# Binding the helical face of a Chloroflexota sigma-70 region 2 domain

A tyrosine lies near the middle of this site, within reach of both binder helices that cover it. It belongs to an RNA polymerase sigma-70 region 2 domain-containing protein from a Chloroflexota bacterium, and the sequence shown may be just one domain of that protein. Nothing here is measured in a laboratory: structures and outcomes alike are computed predictions.

Target sequence: MDEHERGLIERARSDPEAFGLLYDRHVAGIYRFVYARVGNAPAAEDVTAEVFINALRAIDRYRDLGRPFSC

Starting binder, an 89-residue minibinder: MSEEEKEEMEEIREERREELKPLIERAEKIAESGGNHHFIRIHVKILETLTEMLEEAETLERAKYLEGVDAYLYRALKKFVEEVEEEEQ

The two are predicted to dock like this:
């Protein structure tokens, strides 16, 4: 993981644009990984969206705990 | 949460619902036309869920953070939809 991505991850806890940049950077790769496992485009789209939705939910929890987003 | 904060949160929620609906309808038409529009579908799913998360937000700080993510993804989807529509002209 490069230093630029680590900086984005740390900022994403409080900066919505940093979260958006991480989304842009990773959505295609995650989609391809998920599609390879489920073999079904609608299901892969749903699971990919859930990855980012769960990250948004976890940010609230991590901000309360003060833990790094990357875990 | 103060009455002023509750009113501000509801205004945020209402503005997002009104802006988002027409864009999602346009995006779904493009996705139904076929092709590899997986990012459109993923964006739409996240934006729809963000609407639900905004209604569940318990603090103004949380609502403003989610609104910022929503605004980012809204702009990204809008740009993509407009580019596809221009190609069809």
């Amino acid at each position: 993981m490069d230093e630029h991505e680590r900086g984005l991850i740390e900022r994403a806890r409080s900066d919505p644009e940093a979260f958006g940049l991480l989304y842009d950077r990773h959505v295609a790769g995650i989609y391809r990984f998920v599609y390879a496992r489920v073999g079904n485009a609608p299901a892969a789209e749903d699971v990919t969206a859930e990855v980012f939705i769960n990250a948004l939910r976890a940010i609230d929890r991590y901000r309360d705990l003060g833990r790094p987003f990357s875990c | 949460m103060s009455e002023e904060e509750k009113e501000e949160m509801e205004e945020i929620r209402e503005e997002r619902r009104e802006e988002l609906k027409p864009l999602i309808e346009r995006a779904e038409k493009i996705a139904e036309s076929g092709g590899n529009h997986h990012f459109i579908r993923i964006h739409v799913k996240i934006l729809e869920t963000l609407t639900e998360m905004l209604e569940e937000a318990e603090t103004l700080e949380r609502a403003k953070y989610l609104e910022g993510v929503d605004a980012y993804l809204y702009r990204a989807l809008k740009k993509f939809v407009e580019e596809v529509e221009e190609e069809e002209q």

That tyrosine is the target's Tyr23. Hydrophobic target residues such as Phe52, Ile53 and Leu56 lie nearby, and the acidic Asp24, Glu45 and Asp46 flank them. The binder meets this surface with helices 2 and 3. Every substitution is in the binder, and each mutant is built on and compared with the current lead, initially the starting design.

## The middle of the interface

The first mutant combines Arg41Leu and Ile46Lys in helix 2. Arg41 forms a salt bridge with the target's Glu45, while Ile46 rests against the target's Tyr23, Ala49 and Phe52. The pair yields a far looser predicted binder. Leu41 still touches Glu45 but cannot pair with its charge, Lys46 sits among the same uncharged neighbors, and the binder's His43 loses its hydrogen bond to Tyr23. Burying a lysine is probably costly, though the lost salt bridge may matter too.

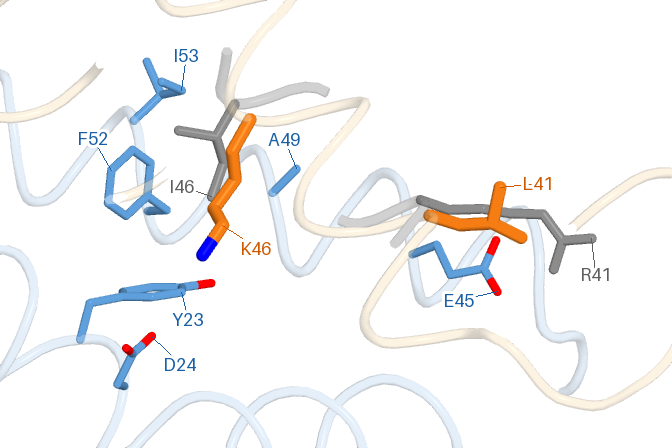
Ile46Lys and Arg41Leu near the target's Tyr23, Glu45, Ala49 and Phe52, with old side chains in gray, new ones in orange and target residues in blue. Throughout, dashed lines are the polar contacts of just the one model drawn; a bond that most other predictions lack is treated as absent in the text.

Leu50Arg and Leu73Arg replace leucines that touch the target's Leu56 and Tyr23, respectively. By the model's reckoning, this mutant binds much more weakly than the lead. Both arginines keep those contacts, and Arg73 adds a salt bridge to the target's Asp24 and a hydrogen bond to its Gly20 backbone. These gains apparently fail to repay the cost of putting charge on a hydrophobic surface, although neither arginine is tested alone.

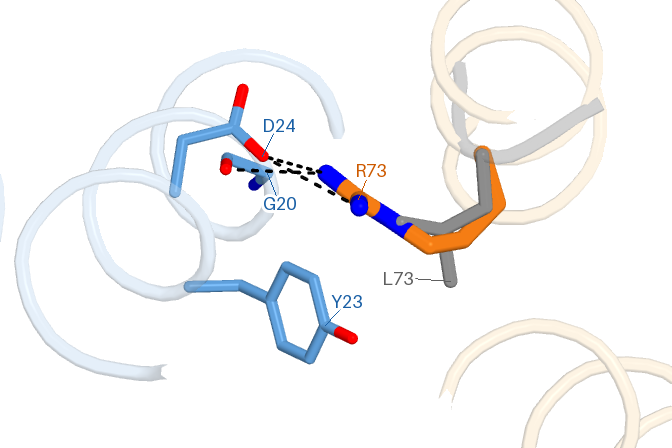
Leu73Arg beside the target's Gly20, Tyr23 and Asp24.

## Along helix 2 and across to helix 3

Thr49Ser removes a methyl group from a side chain that leans on the target's Ile53. It should leave binding about the same. Serine keeps the contact, and the binder's Met53 now reaches Ile53 as well, so the methyl seems dispensable.

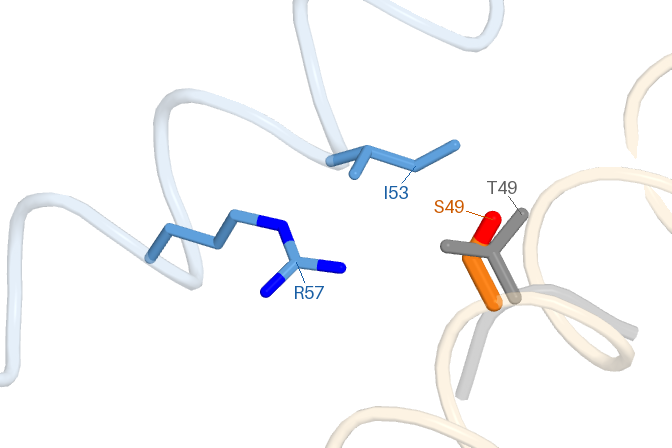
Thr49Ser with the target's Ile53 and Arg57.

Ile42Val and Tyr72Ser shrink one side chain on each helix. Ile42 nestles among the target's Tyr23, Val27, Tyr31, Glu45, Thr48 and Ala49; Tyr72 covers the target's Glu17 and Gly20 and hydrogen-bonds to its Asp24. Together they give a looser predicted binder. Val42 no longer reaches Tyr23, Val27 or Tyr31, and Ser72 only grazes Glu17 and Gly20. Lost packing is the likely cause, but it could lie at either position or both.

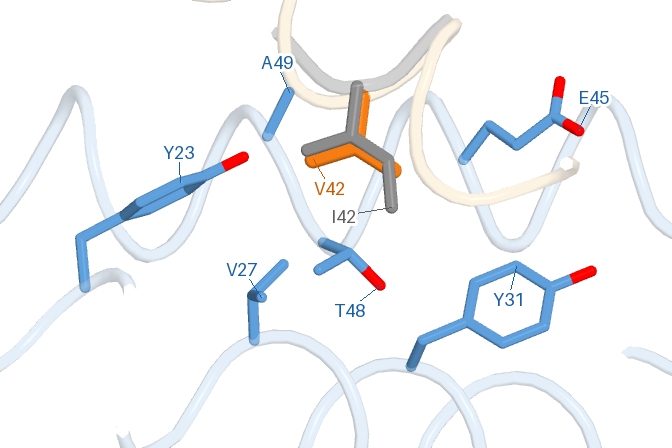
Ile42Val among the target's Tyr23, Val27, Tyr31, Glu45, Thr48 and Ala49.

Thr49Asp puts an acid in place of the threonine beside the target's Ile53. The model rates this mutant a stronger binder, and it becomes the current lead. Asp49 still touches Ile53, as does the binder's Met53, but the serine mutant shows the same contacts, so they do not explain the gain. Attraction to the target's nearby Arg57 is plausible, although no salt bridge appears in this structure.

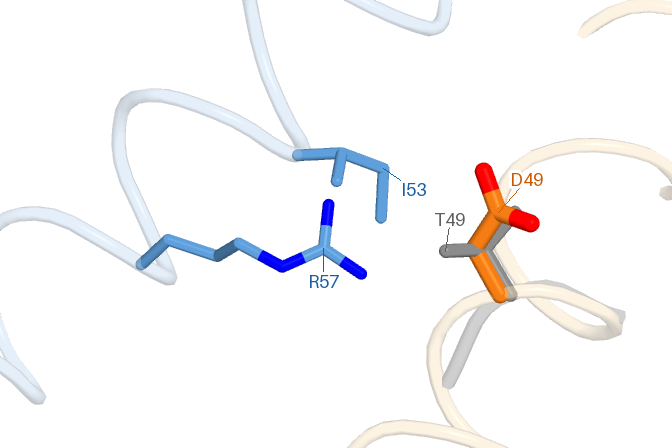
Thr49Asp with the target's Ile53 and Arg57.

Leu50Trp enlarges the side chain that meets the target's Leu56. Adding it should weaken binding. The tryptophan keeps Leu56 and also reaches the target's Phe19, while the binder's Leu66 gains contact with Leu56. More contact need not mean a better fit, and the bulky ring may crowd a space suited to leucine.

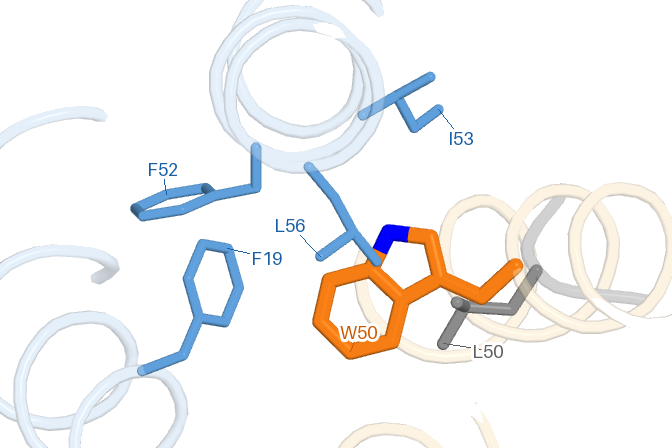
Leu50Trp near the target's Phe19, Phe52, Ile53 and Leu56.

## Helix 3 and the patch around the target's Leu56

Tyr72Phe deletes the hydroxyl from a residue that hydrogen-bonds to the target's Asp24 and, in this lead, lies across its Glu17, Gly20 and Leu21. The result is a predicted binder equivalent to the lead. Phenylalanine preserves the packing without the hydrogen bond, which suggests that the bond adds little.

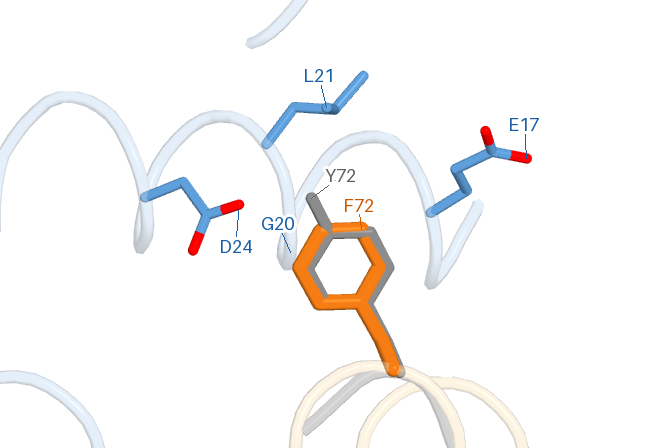
Tyr72Phe over the target's Glu17, Gly20, Leu21 and Asp24.

Val69Leu lengthens a side chain that contacts the target's Pro16, Phe19 and Leu56. By the model's estimate, the mutant binds about as well as the lead. Leu69 keeps Phe19 and Leu56 but leaves Pro16, and the binder's Leu50 loses touch with Leu56. The patch seems to absorb the extra carbon by rearranging.

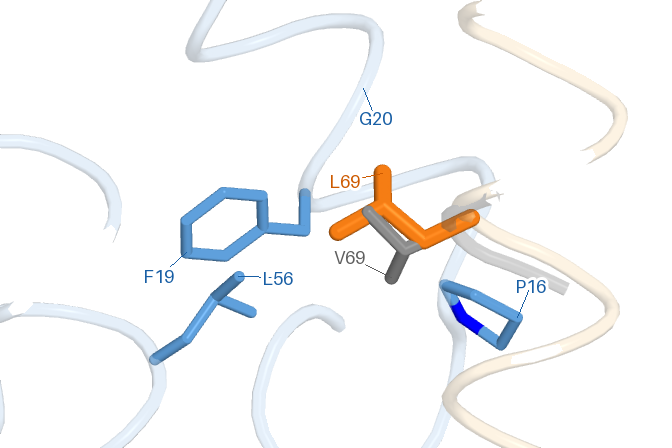
Val69Leu with the target's Pro16, Phe19, Gly20 and Leu56.

Leu50Ile comes with Glu52Ala. Leu50 sits against the target's Leu56, whereas the binder's Glu52 has no steady target partner. The pair should make no real difference to binding. Ile50 holds the Leu56 contact and Ala52 stays out of the interface, consistent with position 50 accepting an aliphatic side chain of leucine's size. The Thr49Asp design remains the lead.

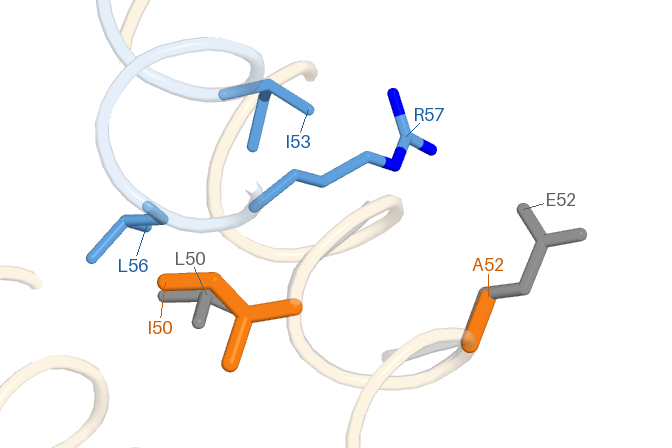
Leu50Ile and Glu52Ala near the target's Ile53, Leu56 and Arg57.

## The ends of the interface

His38Pro and Lys45Leu alter the early turns of helix 2. His38 lies against the target's Tyr31 and Glu45 and hydrogen-bonds to both; Lys45 touches the target's Ala49 and forms a salt bridge with its Asp46. The pair yields a tighter predicted binder and is carried forward as the new lead. Pro38 still rests on Tyr31 and Glu45, and Leu45 on Ala49. The binder's Arg41 takes over the Asp46 salt bridge and hydrogen-bonds to the backbone of the target's Pro42, while the binder's Asp49 now pairs with the target's Arg57. Proline may steady the start of the helix and leucine may suit the nonpolar alanine, but neither can be credited alone.

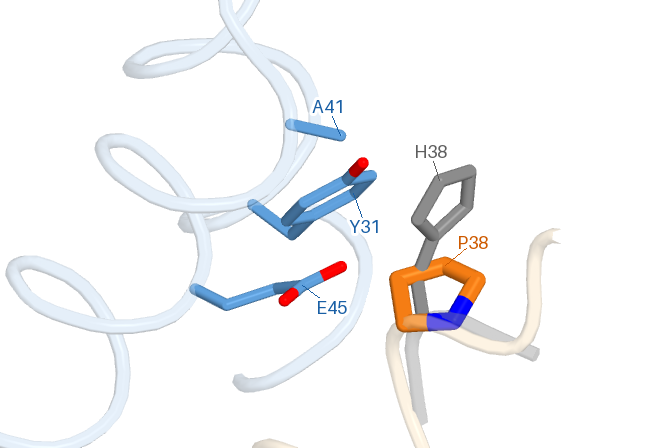
His38Pro beside the target's Tyr31, Ala41 and Glu45.

Pro38Ala and Tyr65Leu act at opposite ends of the site. Pro38 contacts the target's Tyr31 and Glu45; Tyr65 spreads over the target's Ala12 to Pro16 and Ile59, with a hydrogen bond to the Ala12 backbone. The model judges this mutant about as good a binder as the lead. Ala38 keeps proline's contacts, Leu65 retains only Ser14 and Pro16, and the binder's Glu52 gains a salt bridge to the target's Arg57. Neither proline nor tyrosine looks essential, though the changes could offset each other.

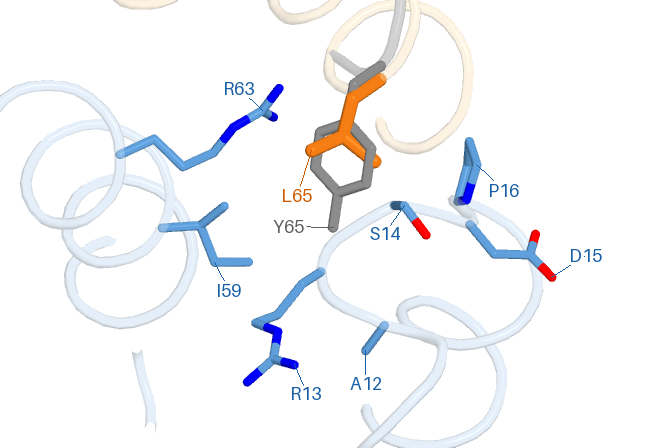
Tyr65Leu against the target's Ala12 to Pro16 stretch, with Ile59 and Arg63.

Arg41Glu is paired with Tyr65His. Arg41 bridges the target's Glu45 and Asp46 and bonds to its Pro42 backbone, while Tyr65 covers the target's loop after Ala12. These substitutions should weaken binding greatly. Glu41 gives up those polar bonds and places a negative charge close to Glu45. His65 keeps the Ala12 hydrogen bond and part of the loop packing. Since leucine appears tolerated at 65, the charge reversal is the likelier cause, though it is not isolated.

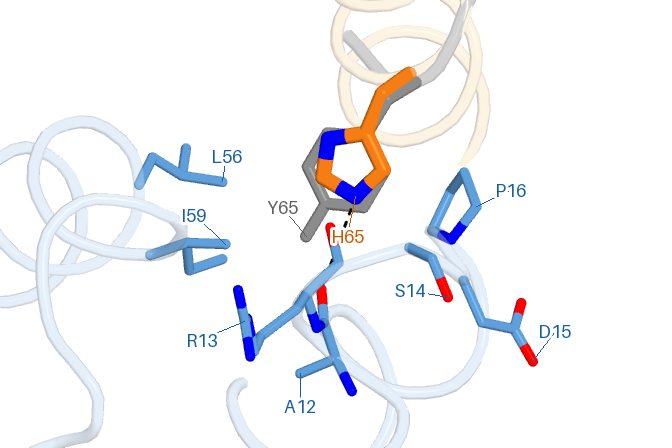
Tyr65His near the target's Ala12 to Pro16 stretch, Leu56 and Ile59.

Tyr65Leu returns, now with Tyr72Trp. Tyr65 lies on that same loop, and Tyr72 on the target's Glu17, Gly20 and Asp24. The combination gives a much looser predicted binder. Leu65 again keeps only Ser14 and Pro16, while Trp72 trades Glu17 for the target's Tyr23 and loses the Asp24 hydrogen bond. Phenylalanine does without that bond, so tryptophan's bulk is the more plausible problem, perhaps compounded by the reduced packing at 65.

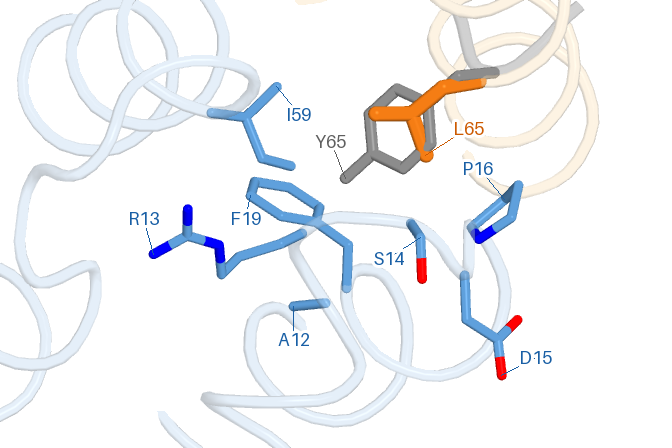
Tyr65Leu with the target's Ala12 to Pro16 stretch, Phe19 and Ile59.

## Around the target's Phe19 and Tyr23

Val69Ala trims the side chain facing the target's Pro16, Phe19 and Leu56. By the model's reckoning, this mutant matches the lead in binding. Alanine merely brushes Pro16 and Leu56. With leucine also tolerated, this position seems to contribute little through its exact size.

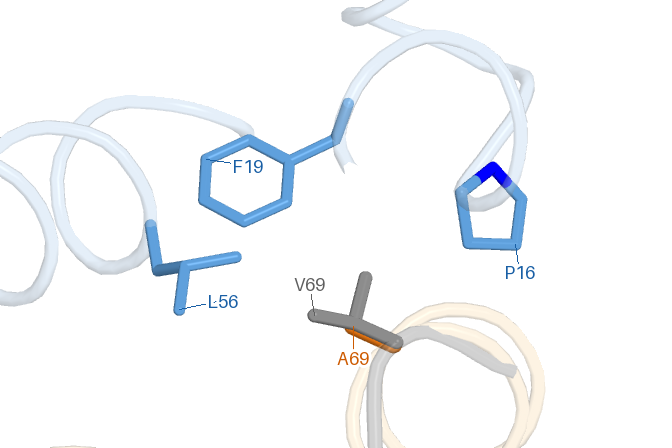
Val69Ala facing the target's Pro16, Phe19 and Leu56.

Ile42Arg replaces a side chain that, in this lead, fits between the target's Tyr31, Glu45, Thr48 and Ala49. Adding it should make binding far weaker. Arg42 gains a hydrogen bond to the target's Tyr23 and a salt bridge to Glu45, but leaves Tyr31. The binder's Pro38 also loses Tyr31, and its Phe39 loses the target's Val27 and Ala28. The long, charged side chain probably displaces the start of helix 2, costing more than its new bonds return.

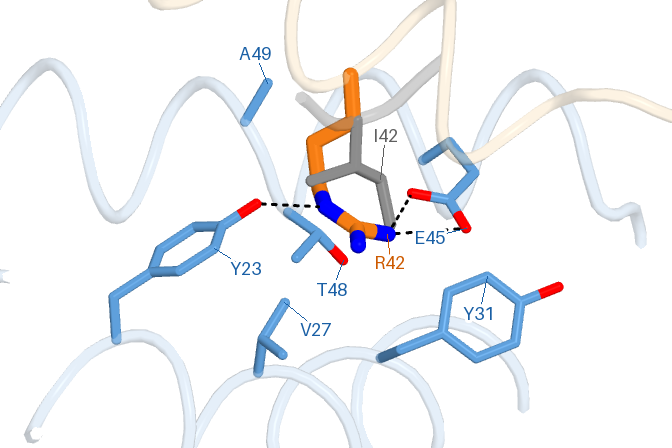
Ile42Arg among the target's Tyr23, Val27, Tyr31, Glu45, Thr48 and Ala49.

Leu73Ile changes the branching of a residue that rests on the target's Tyr23. It yields a predicted binder on a par with the lead. Isoleucine keeps the contact, suggesting that either aliphatic shape can cover the ring.

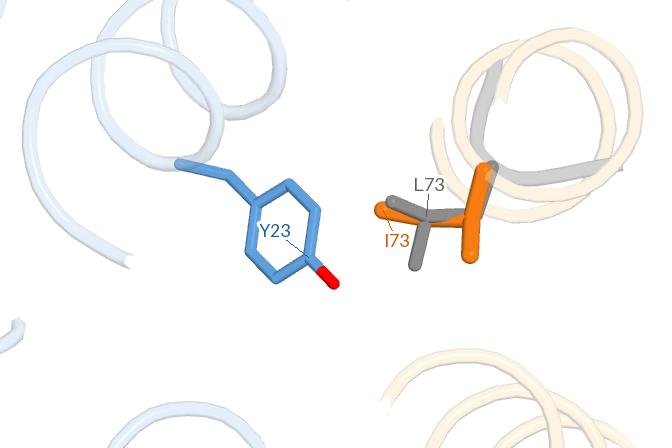
Leu73Ile against the target's Tyr23.

## What the target wants from a binder

The best design overall carries Thr49Asp, His38Pro and Lys45Leu. It is predicted to bind far better than the starting design, with a confidently modelled interface.

Final binder: MSEEEKEEMEEIREERREELKPLIERAEKIAESGGNHPFIRIHVLILEDLTEMLEEAETLERAKYLEGVDAYLYRALKKFVEEVEEEEQ

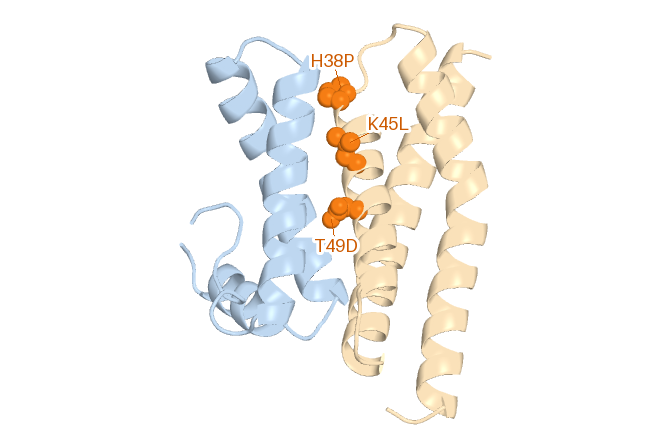
The whole final complex, with the target in pale blue, the binder in pale orange and side chains that differ from the start as orange spheres.

The predictions favor a hydrophobic center built from medium-sized side chains. On the binder, that means isoleucine at 42 beside the target's Tyr31 and Thr48, isoleucine at 46 against its Tyr23 and Phe52, and leucine or isoleucine at 50 and 73, facing its Leu56 and Tyr23. Binder position 72 takes tyrosine or phenylalanine over the target's Gly20.

Around this center, they favor charges that complement the target: arginine at binder position 41 for the target's Glu45 and Asp46, and aspartate at 49 near its Arg57. Proline at binder position 38 and leucine at 45 are favored as a pair. Position 69 accepts alanine, valine or leucine, and alanine at 38 with leucine at 65 is also tolerated.

The predictions disfavor arginine at binder position 42 and tryptophan at 50, each tested alone. Evidence from paired substitutions also argues against positive charge at 46, 50 or 73, removing or reversing the charge at 41, shrinking 42 and 72 together, and tryptophan at 72. On this target, a new salt bridge is not expected to repay disrupted hydrophobic packing.